# Editing an antibody against an RNase H domain protein

The starting design is an antibody Fv modelled against helices and an exposed strand of an RNase H type-1 domain-containing protein from Falseniella ignava. Nothing here is measured: all structures and outcomes are computed.

Target sequence: MIQIYTDAAYHPVQKTAGIGIVIDGAQRYQYQYYLTDVDDNHQTEFAAAIIAMHHLKGIASPIELIQYQSDSQIVIDSIHKRYAKKERYERLLENLLRYIDAYSLFFAKWVSERDNRYADQLARQALHQAKEAIPIDQLCLRFDCDQN

Starting design: VH: QVQLLESGGKLVKPGGSLRLSCAASGFTFRFFNMIWIRQAPGKGLEWISYISIYSKKIIYADSLMGRFTISRDNAKNSLYLQMNSLRTEDTAVYYCARRDNAFVFYPDQVYFDEHWGQGTLVTVSS VL: DIVMTQSPLSLPVTPGEPASISCRSSQSLVASDDIIALEWYLQKPGQSPQLLIYLVSNRASGVPDRFSGSGSGTDFTLKISRVEAEDAGVYYCMQALQFPYTFGGGTKVEIK

Predicted structure:
């Protein structure tokens, strides 16, 4: 079983976000990213999930059980309902589902902010450090999220 | 309302070919994996094929590989089953189904759903 | 392939009485401590099958609380606490641990 935690720390004035990711299986992996030109906080939570799933491809086989955890209501609801009202969220959901489609047993779990503290710390550190900025409109170029 | 409507079932002679269609409405079709299941008259259920949302993962029951081809057209909200070299044992009601890609856990409950069409009858007989 | 075996094949039941259906798999369906990929379906006369139970014990939307599922490993049970006339039909278990997904042979529940 592989457990994934994601979180994003959004700066509404600067339009930037820090991304924190933990992938815990046979080994533990941590990732941090810094995004720019971000429109809203929901976009950043989807981006965190997409980046995590990108890294998972190099870690997990398709037959492994995957448990994805987030404190983002919109990401978990979107995976549940398979619907997003706004076009930009619909495209992000579509890109996320492309990754999820590879796994035979995938489980999405909403967790409280308290139970997501380490991913939150990674995200806040990434936002503060502000290193190696990735413009949000280049997300799929950098992480291949529109190619499956 | 989620709706799945199979069509194309009819009487066909052994060795013939037939294409089934499944028209989807009331949901975002391209977000769901799709499956075909069949049921011979008076018999149990048999899962026969699966297709992922971008057709990158396609699986058949072992006995059917090579004779049947599953496909989908996300722009037309449609699922297909091309059946070739039909045999009398292929006589069945064929169902399409939408199966959720993930189990979703909230503090109070778990979500998972699956919707079946009404089925279409394929009869293979001389 | 994982073989699913149901018993009994036929189950006549008096309305208001309990019913119990057994399902066994040829190998463990445990994917993790909390994740056991076993489902139950009901096909009422003249209808397509419908999902009743997933992950051993979770009722699908709209399924009455008189239906309950239990079990682990290779042995599973569907119980109906008080059978109603509308519960007549064929019940199938199914494993969703690995492809190909496989069904049990079915249990026909008949109302006396």
């Amino acid at each position: 079983m592989i457990q994934i935690y994601t979180d994003a720390a959004y700066h509404p004035v600067q339009k930037t976000a820090g991304i924190g990711i933990v992938i815990d299986g046979a080994q533990r992996y941590q990732y941090q990213y810094y995004l720019t030109d971000v429109d809203d906080n929901h976009q950043t939570e989807f981006a965190a999930a997409i980046i995590a799933m990108h890294h998972l491809k190099g870690i997990a086989s398709p037959i492994e059980l995957i448990q994805y955890q987030s404190d983002s209501q919109i990401v978990i609801d979107s995976i549940h309902k398979r619907y997003a009202k706004k076009e930009r969220y619909e495209r992000l959901l579509e890109n996320l589902l492309r990754y999820i489609d590879a796994y035979s047993l995938f489980f999405a779990k909403w967790v409280s902010e308290r139970d997501n503290r380490y991913a939150d710390q990674l995200a806040r550190q990434a936002l503060h450090q502000a290193k190696e900025a990735i413009p949000i409109d280049q997300l799929c170029l950098r992480f291949d999220c529109d190619q499956n | 309302q989620v709706q799945l409507l199979e069509s194309g079932g009819k009487l066909v002679k052994p060795g013939g070919s037939l294409r089934l269609s499944c028209a989807a409405s009331g949901f975002t079709f391209r977000f769901f994996n799709m499956i075909w299941i069949r049921q011979a008259p008076g018999k149990g259920l048999e899962w026969i094929s699966y297709i992922s949302i971008y057709s990158k993962k396609i699986i058949y029951a072992d006995s059917l590989m090579g004779r049947f081809t599953i496909s989908r057209d996300n722009a037309k909200n449609s699922l297909y089953l091309q059946m070739n070299s039909l045999r009398t044992e292929d006589t069945a009601v064929y169902y399409c189904a939408r199966r959720d890609n993930a189990f979703v856990f909230y503090p109070d409950q778990v979500y998972f759903d699956e919707h079946w069409g009404q089925g279409t009858l394929v009869t293979v007989s001389s | 392939d994982i073989v699913m075996t149901q018993s009994p094949l036929s189950l006549p039941v008096t309305p208001g009485e309990p019913a119990s259906i057994s399902c066994r798999s040829s190998q463990s369906l445990v994917a993790s401590d909390d994740i056991i990929a076993l489902e139950w379906y009901l096909q009422k006369p003249g209808q397509s099958p419908q999902l009743l139970i997933y992950l051993v014990s979770n009722r699908a939307s709209g399924v009455p609380d008189r239906f309950s599922g239990s079990g682990s490993g290779t042995d599973f049970t569907l119980k109906i606490s008080r059978v109603e006339a509308e519960d007549a039909g064929v019940y199938y278990c199914m494993q969703a641990l690995q492809f190909p997904y496989t069904f049990g042979g079915g249990t026909k529940v008949e109302i006396k």

Numbering is sequential along each chain, and binder residues are marked heavy or light. In CDR-H3, heavy Phe103 and Phe105 pair backbone to backbone with the target strand at Phe106, Ala108 and Trp110. CDR-H1 and CDR-H2 lie along a target helix, where heavy Arg30 forms salt bridges with target Glu90 and Glu94. Each step edits the parent, the best design so far.

## Step 1: heavy Asn101→Tyr / light Ile35→Leu

Does this pair weaken the binder's hold on the target?

Prediction: Yes, the expected hold is much weaker. In the parent, heavy Asn101 rests against target Arg82, and light Ile35 against target Leu65 and Phe107. The variant cannot be placed reliably. Tyrosine may be too bulky here, but neither edit can be blamed alone.

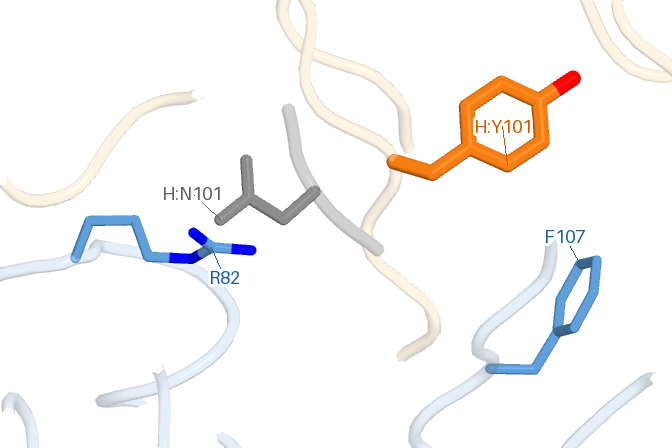
Heavy Asn101→Tyr overlaid on the parent's pose near target Arg82 and Phe107, with the old side chain gray, the new one orange and target residues blue. Each close-up shows one of several predicted models, with close polar atoms joined by dashes; only those that persist from model to model count as bonds in the text.

## Step 2: heavy Phe105→Met / heavy Tyr106→Asp

What is the verdict on these two edits?

Prediction: Strongly detrimental. Heavy Phe105 lies against target Phe107 and Lys109, while heavy Tyr106 touches target Ile76, His80 and Trp110 and hydrogen-bonds to Asp77. No dependable arrangement emerges after the edits. Losing both rings and bringing a negative charge near target Asp77 could each contribute.

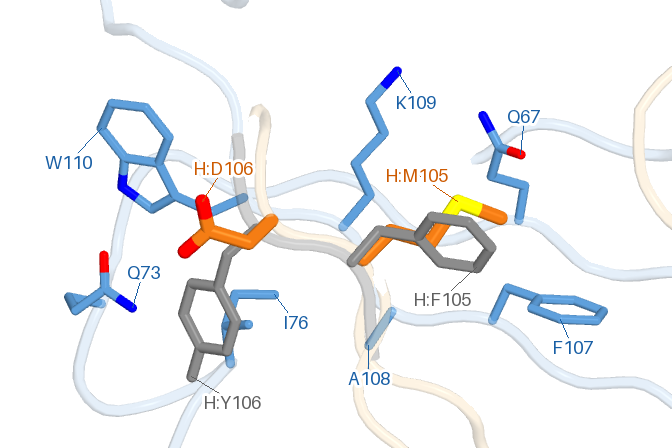
Heavy Phe105→Met / Tyr106→Asp with target Ile76, Phe107, Lys109 and Trp110.

## Step 3: heavy Val104→Gly / light Ile35→Arg

Does this pair give better affinity than the parent has?

Prediction: No, far poorer computed affinity. Heavy Val104 nestles against target Ile79, His80 and Ala108, and the variant has no trustworthy placement. Glycine removes that side chain and may loosen the loop, while arginine brings charge to a position facing hydrophobic target Leu65 and Phe107. Either could be responsible.

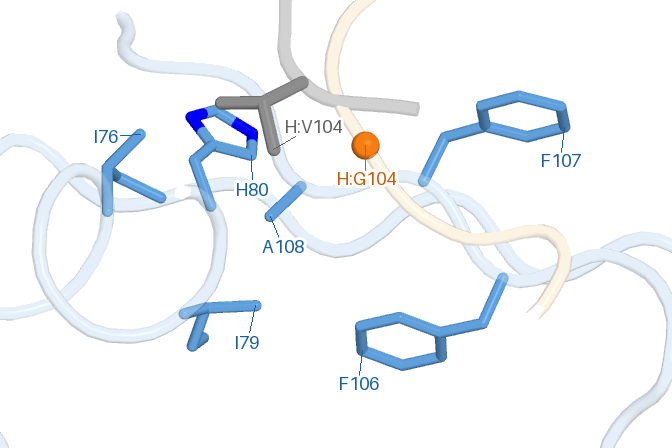
Heavy Val104→Gly with target Ile79, His80 and Ala108.

## Step 4: heavy Tyr111→Ser

Does serine here reduce the binder's hold?

Prediction: Yes, the modelled hold is reduced. Both residues touch target His80. Elsewhere, heavy Tyr106 gains a hydrogen bond to that histidine but leaves target Trp110, and heavy Lys56 loses its hydrogen bond to the target Asn148 backbone. The larger ring may help position the loop.

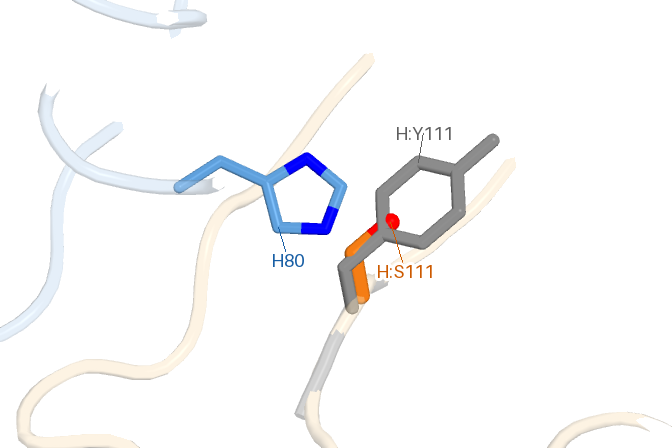
Heavy Tyr111→Ser beside target His80.

## Step 5: heavy Val104→Trp

What is the verdict on tryptophan here?

Prediction: Strongly detrimental. Valine's fit against target Ile79, His80 and Ala108 gives way to a complex too uncertain to interpret. With both its neighbours paired to the target strand, this position probably has little room for a large ring.

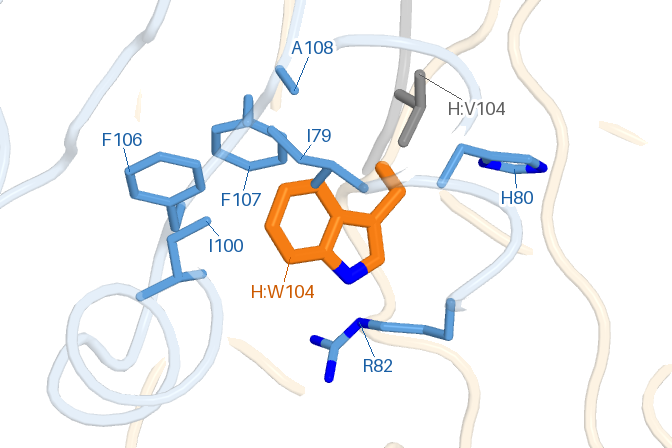
Heavy Val104→Trp among target Ile79, His80, Phe106 and Ala108.

## Step 6: heavy Asn101→Glu

Does glutamate here improve on the parent's affinity?

Prediction: No, predicted affinity is far poorer. Asparagine touches target Arg82, so an acid might seem a natural partner, yet the variant finds no convincing position on the target. The site may need a small, neutral polar side chain.

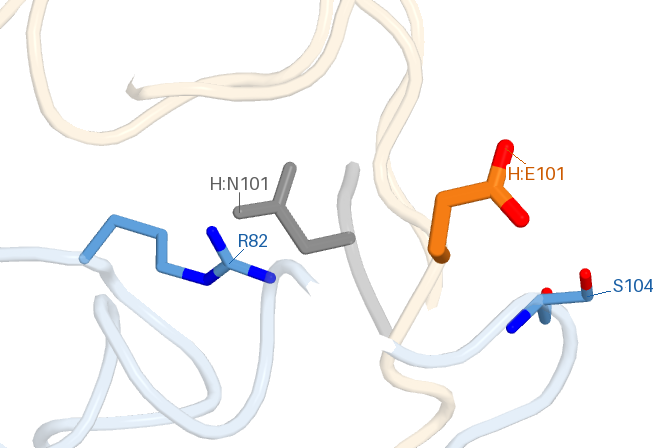
Heavy Asn101→Glu with target Arg82 and Ser104.

## Step 7: heavy Ile53→Leu / heavy Asp100→Asn

Do these edits loosen the binder's hold?

Prediction: No, the expected hold becomes firmer, and this design becomes the parent. Like isoleucine, heavy Leu53 touches target Leu97 and Asp101 and hydrogen-bonds to the latter through its backbone. Heavy Asn100 settles against target Arg82, which aspartate only grazes, while heavy Tyr106 loses contact with target His80. Either leucine's shape or the removal of a charge could explain the gain.

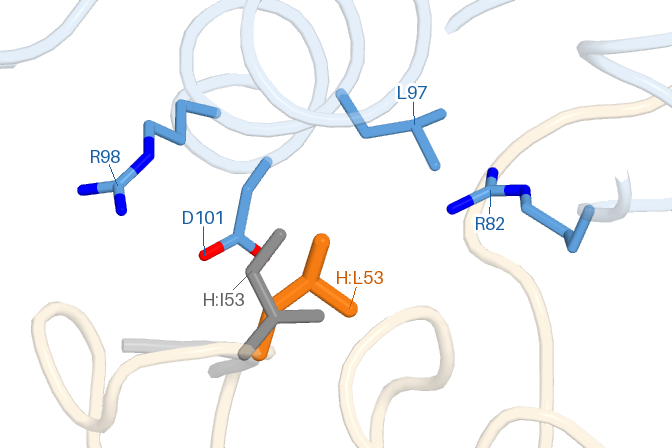
Heavy Ile53→Leu with target Leu97, Arg98 and Asp101.

## Step 8: heavy Tyr106→Ser

What is the verdict on serine at this position?

Prediction: Detrimental. Tyrosine leans on target Ile76 and Trp110 and hydrogen-bonds to Asp77, whereas serine makes no lasting contact. It keeps a hydroxyl but presumably lacks the ring's reach and surface.

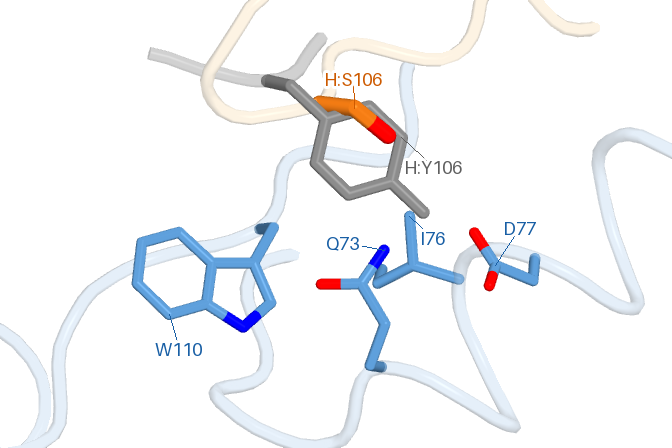
Heavy Tyr106→Ser with target Ile76, Asp77 and Trp110.

## Step 9: heavy Lys57→Asn

Does asparagine here give better affinity than the parent has?

Prediction: No, far poorer computed affinity. Both residues hydrogen-bond to target Ser104, but other contacts shift. Heavy Phe31, Tyr54 and Asn100 lose packing against target Leu93, Glu94 and Arg82, respectively. Meanwhile, the heavy Tyr54 backbone bonds to target Asp101, light Ser32 meets target Met1, and light Asp34 forms a salt bridge with target Lys109. These exchanges do not clearly explain so large a drop.

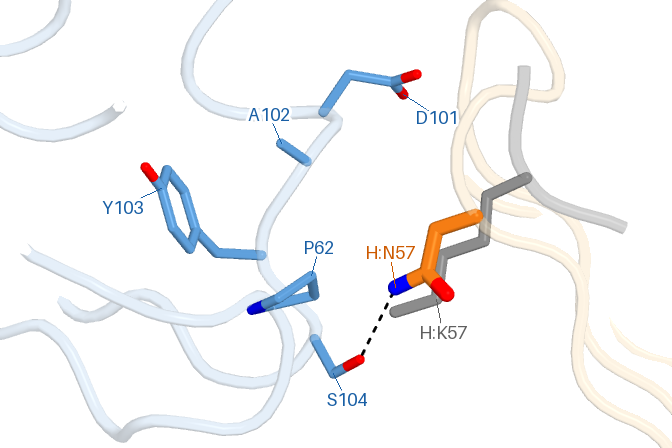
Heavy Lys57→Asn with target Asp101, Ala102 and Ser104.

## Step 10: heavy Phe31→Glu / heavy Asn33→Asp

Does this pair reduce the binder's hold?

Prediction: Yes, the modelled hold is greatly reduced. Heavy Phe31 sits among target Arg82, Glu90, Leu93, Glu94 and Leu97, and heavy Asn33 just brushes target Asp101. The variant's placement is unresolved. Adding acids beside an acidic helix plausibly causes repulsion, on top of the loss of the ring.

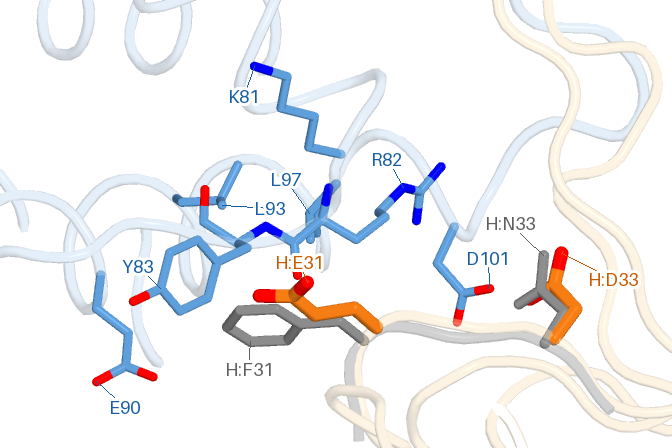
Heavy Phe31→Glu / Asn33→Asp overlaid on the parent's pose near target Arg82, Glu90, Leu93, Leu97 and Asp101.

## Step 11: heavy Phe31→Tyr

What is the verdict on adding a hydroxyl to this ring?

Prediction: Detrimental. Tyrosine keeps the backbone hydrogen bond to target Arg82 and still touches Arg82 and Leu97, but loses Glu90, Leu93 and Glu94. Heavy Tyr54 also stops packing against target Glu94. The hydroxyl probably fits poorly in this partly hydrophobic niche.

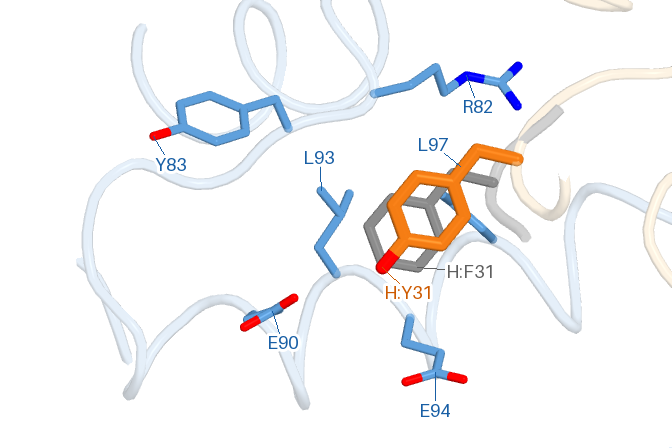
Heavy Phe31→Tyr with target Arg82, Glu90, Leu93, Glu94 and Leu97.

## Step 12: heavy Phe105→Trp

Does tryptophan here improve on the parent's affinity?

Prediction: No, expected affinity is about equal, and the parent stays. Tryptophan preserves the packing against target Phe107 and Lys109 and the backbone bonds to Ala108 and Trp110, suggesting room for either ring. Heavy Asn101 gains a hydrogen bond to target Arg82 without evident benefit.

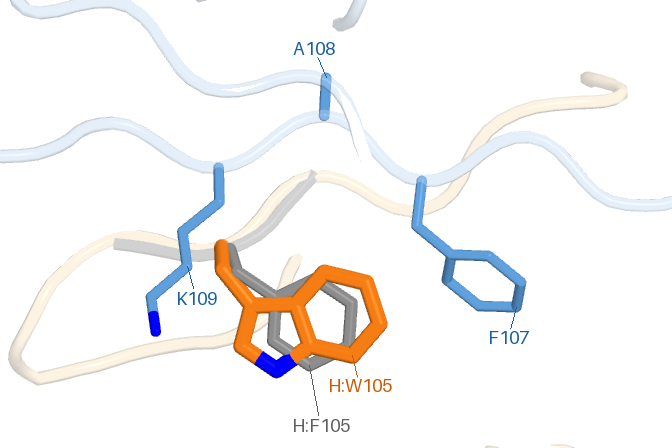
Heavy Phe105→Trp with target Phe107, Ala108 and Lys109.

## Step 13: heavy Phe103→Tyr

Does tyrosine here weaken the binder's hold?

Prediction: No, the computed hold becomes firmer, and the edit is carried forward. Both rings rest on target Phe107, with the same backbone bonds to target Phe106 and Ala108. Light Ile35 loses touch with target Leu65. The contacts leave the improvement unexplained.

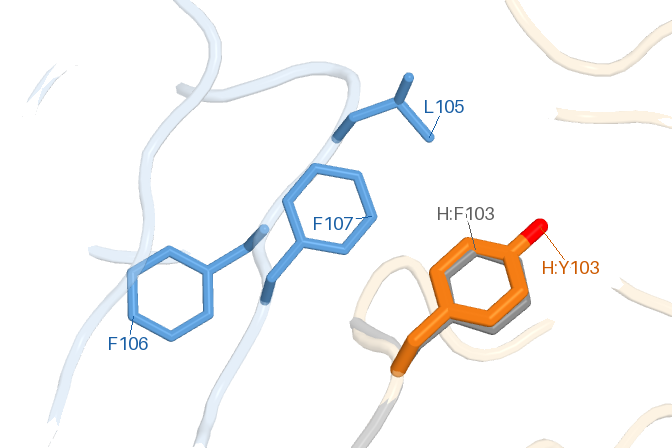
Heavy Phe103→Tyr with target Leu105, Phe106 and Phe107.

## Step 14: heavy Tyr111→Phe

What is the verdict on removing this hydroxyl?

Prediction: Neutral, so the parent keeps tyrosine. Either ring lies against target His80. Together with the serine result in step 4, this suggests that the ring matters more than the hydroxyl.

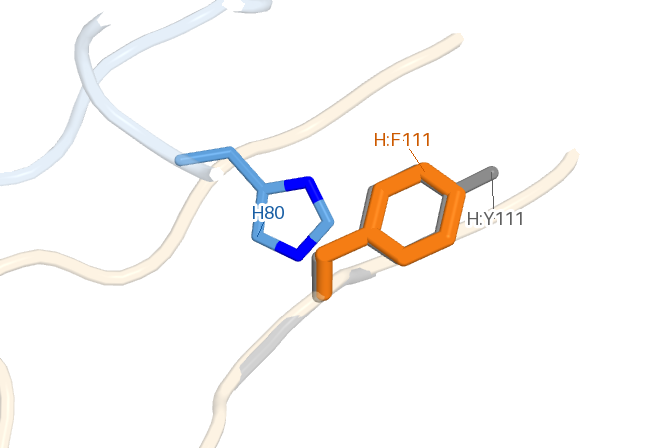
Heavy Tyr111→Phe beside target His80.

## Step 15: heavy Lys57→Asn

Does this edit give better affinity than the current parent has?

Prediction: Yes, better predicted affinity, and the edit is kept. Lysine's hydrogen bond to target Ser104 disappears and asparagine only skims target Ala102, while heavy Tyr103 gains contact with target Leu105. The same edit fares far worse in step 9, where the parent differs only in having heavy Phe103. The two positions may therefore be coupled, though the contacts do not establish how.

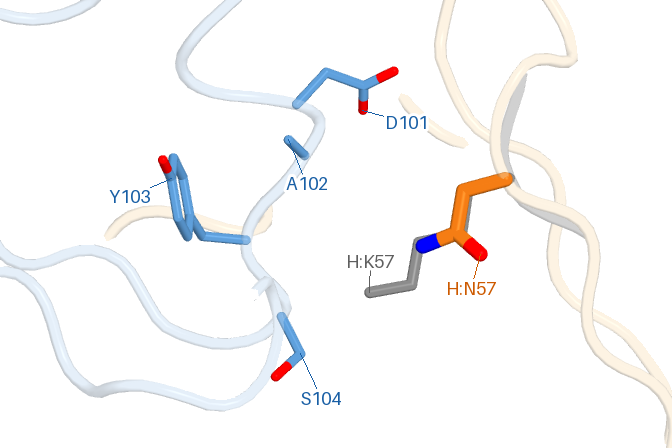
Heavy Lys57→Asn with target Ala102, Tyr103 and Ser104.

## The final design

Step 15 yields the best design overall, predicted to be far better than the start. It carries heavy Ile53→Leu / Lys57→Asn / Asp100→Asn / Phe103→Tyr and an unchanged light chain.

Final sequence: VH: QVQLLESGGKLVKPGGSLRLSCAASGFTFRFFNMIWIRQAPGKGLEWISYISLYSKNIIYADSLMGRFTISRDNAKNSLYLQMNSLRTEDTAVYYCARRNNAYVFYPDQVYFDEHWGQGTLVTVSS VL: DIVMTQSPLSLPVTPGEPASISCRSSQSLVASDDIIALEWYLQKPGQSPQLLIYLVSNRASGVPDRFSGSGSGTDFTLKISRVEAEDAGVYYCMQALQFPYTFGGGTKVEIK

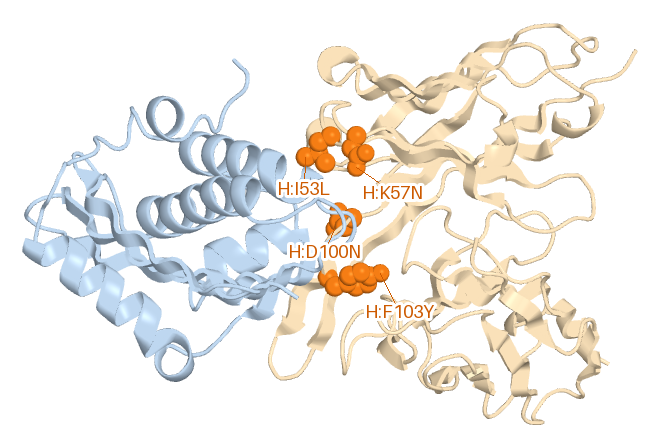
The whole final complex, with the target pale blue, the binder pale orange and side chains that differ from the start as orange spheres.

## What this target wants from a binder

The predictions favor a CDR-H3 that pairs with the target strand and surrounds it with rings: tyrosine at heavy 103 and phenylalanine or tryptophan at heavy 105, both against target Phe107, and tyrosine at heavy 106 reaching target Ile76, Asp77 and Trp110. Near target His80, they favor compact valine at heavy 104 and tyrosine or phenylalanine at heavy 111. They also favor asparagine at heavy 101, which in the final model hydrogen-bonds to target Arg82 and the target backbone.

Along the helix, the favored design keeps heavy Arg30 by target Glu90 and Glu94, heavy Phe31 against target Leu93 and Leu97, and heavy Ser52 and Tyr54 bonded to target Asp101 and Glu94, respectively. Heavy Leu53 and Asn100 are supported only as a pair, and heavy Asn57 only alongside heavy Tyr103.

The predictions argue against tyrosine at heavy 31, glutamate at heavy 101, tryptophan at heavy 104 and serine at heavy 106 or 111. Acids facing the target's acidic patches, glycine at heavy 104 and arginine at light 35 also look unfavorable, though that evidence comes only from paired edits.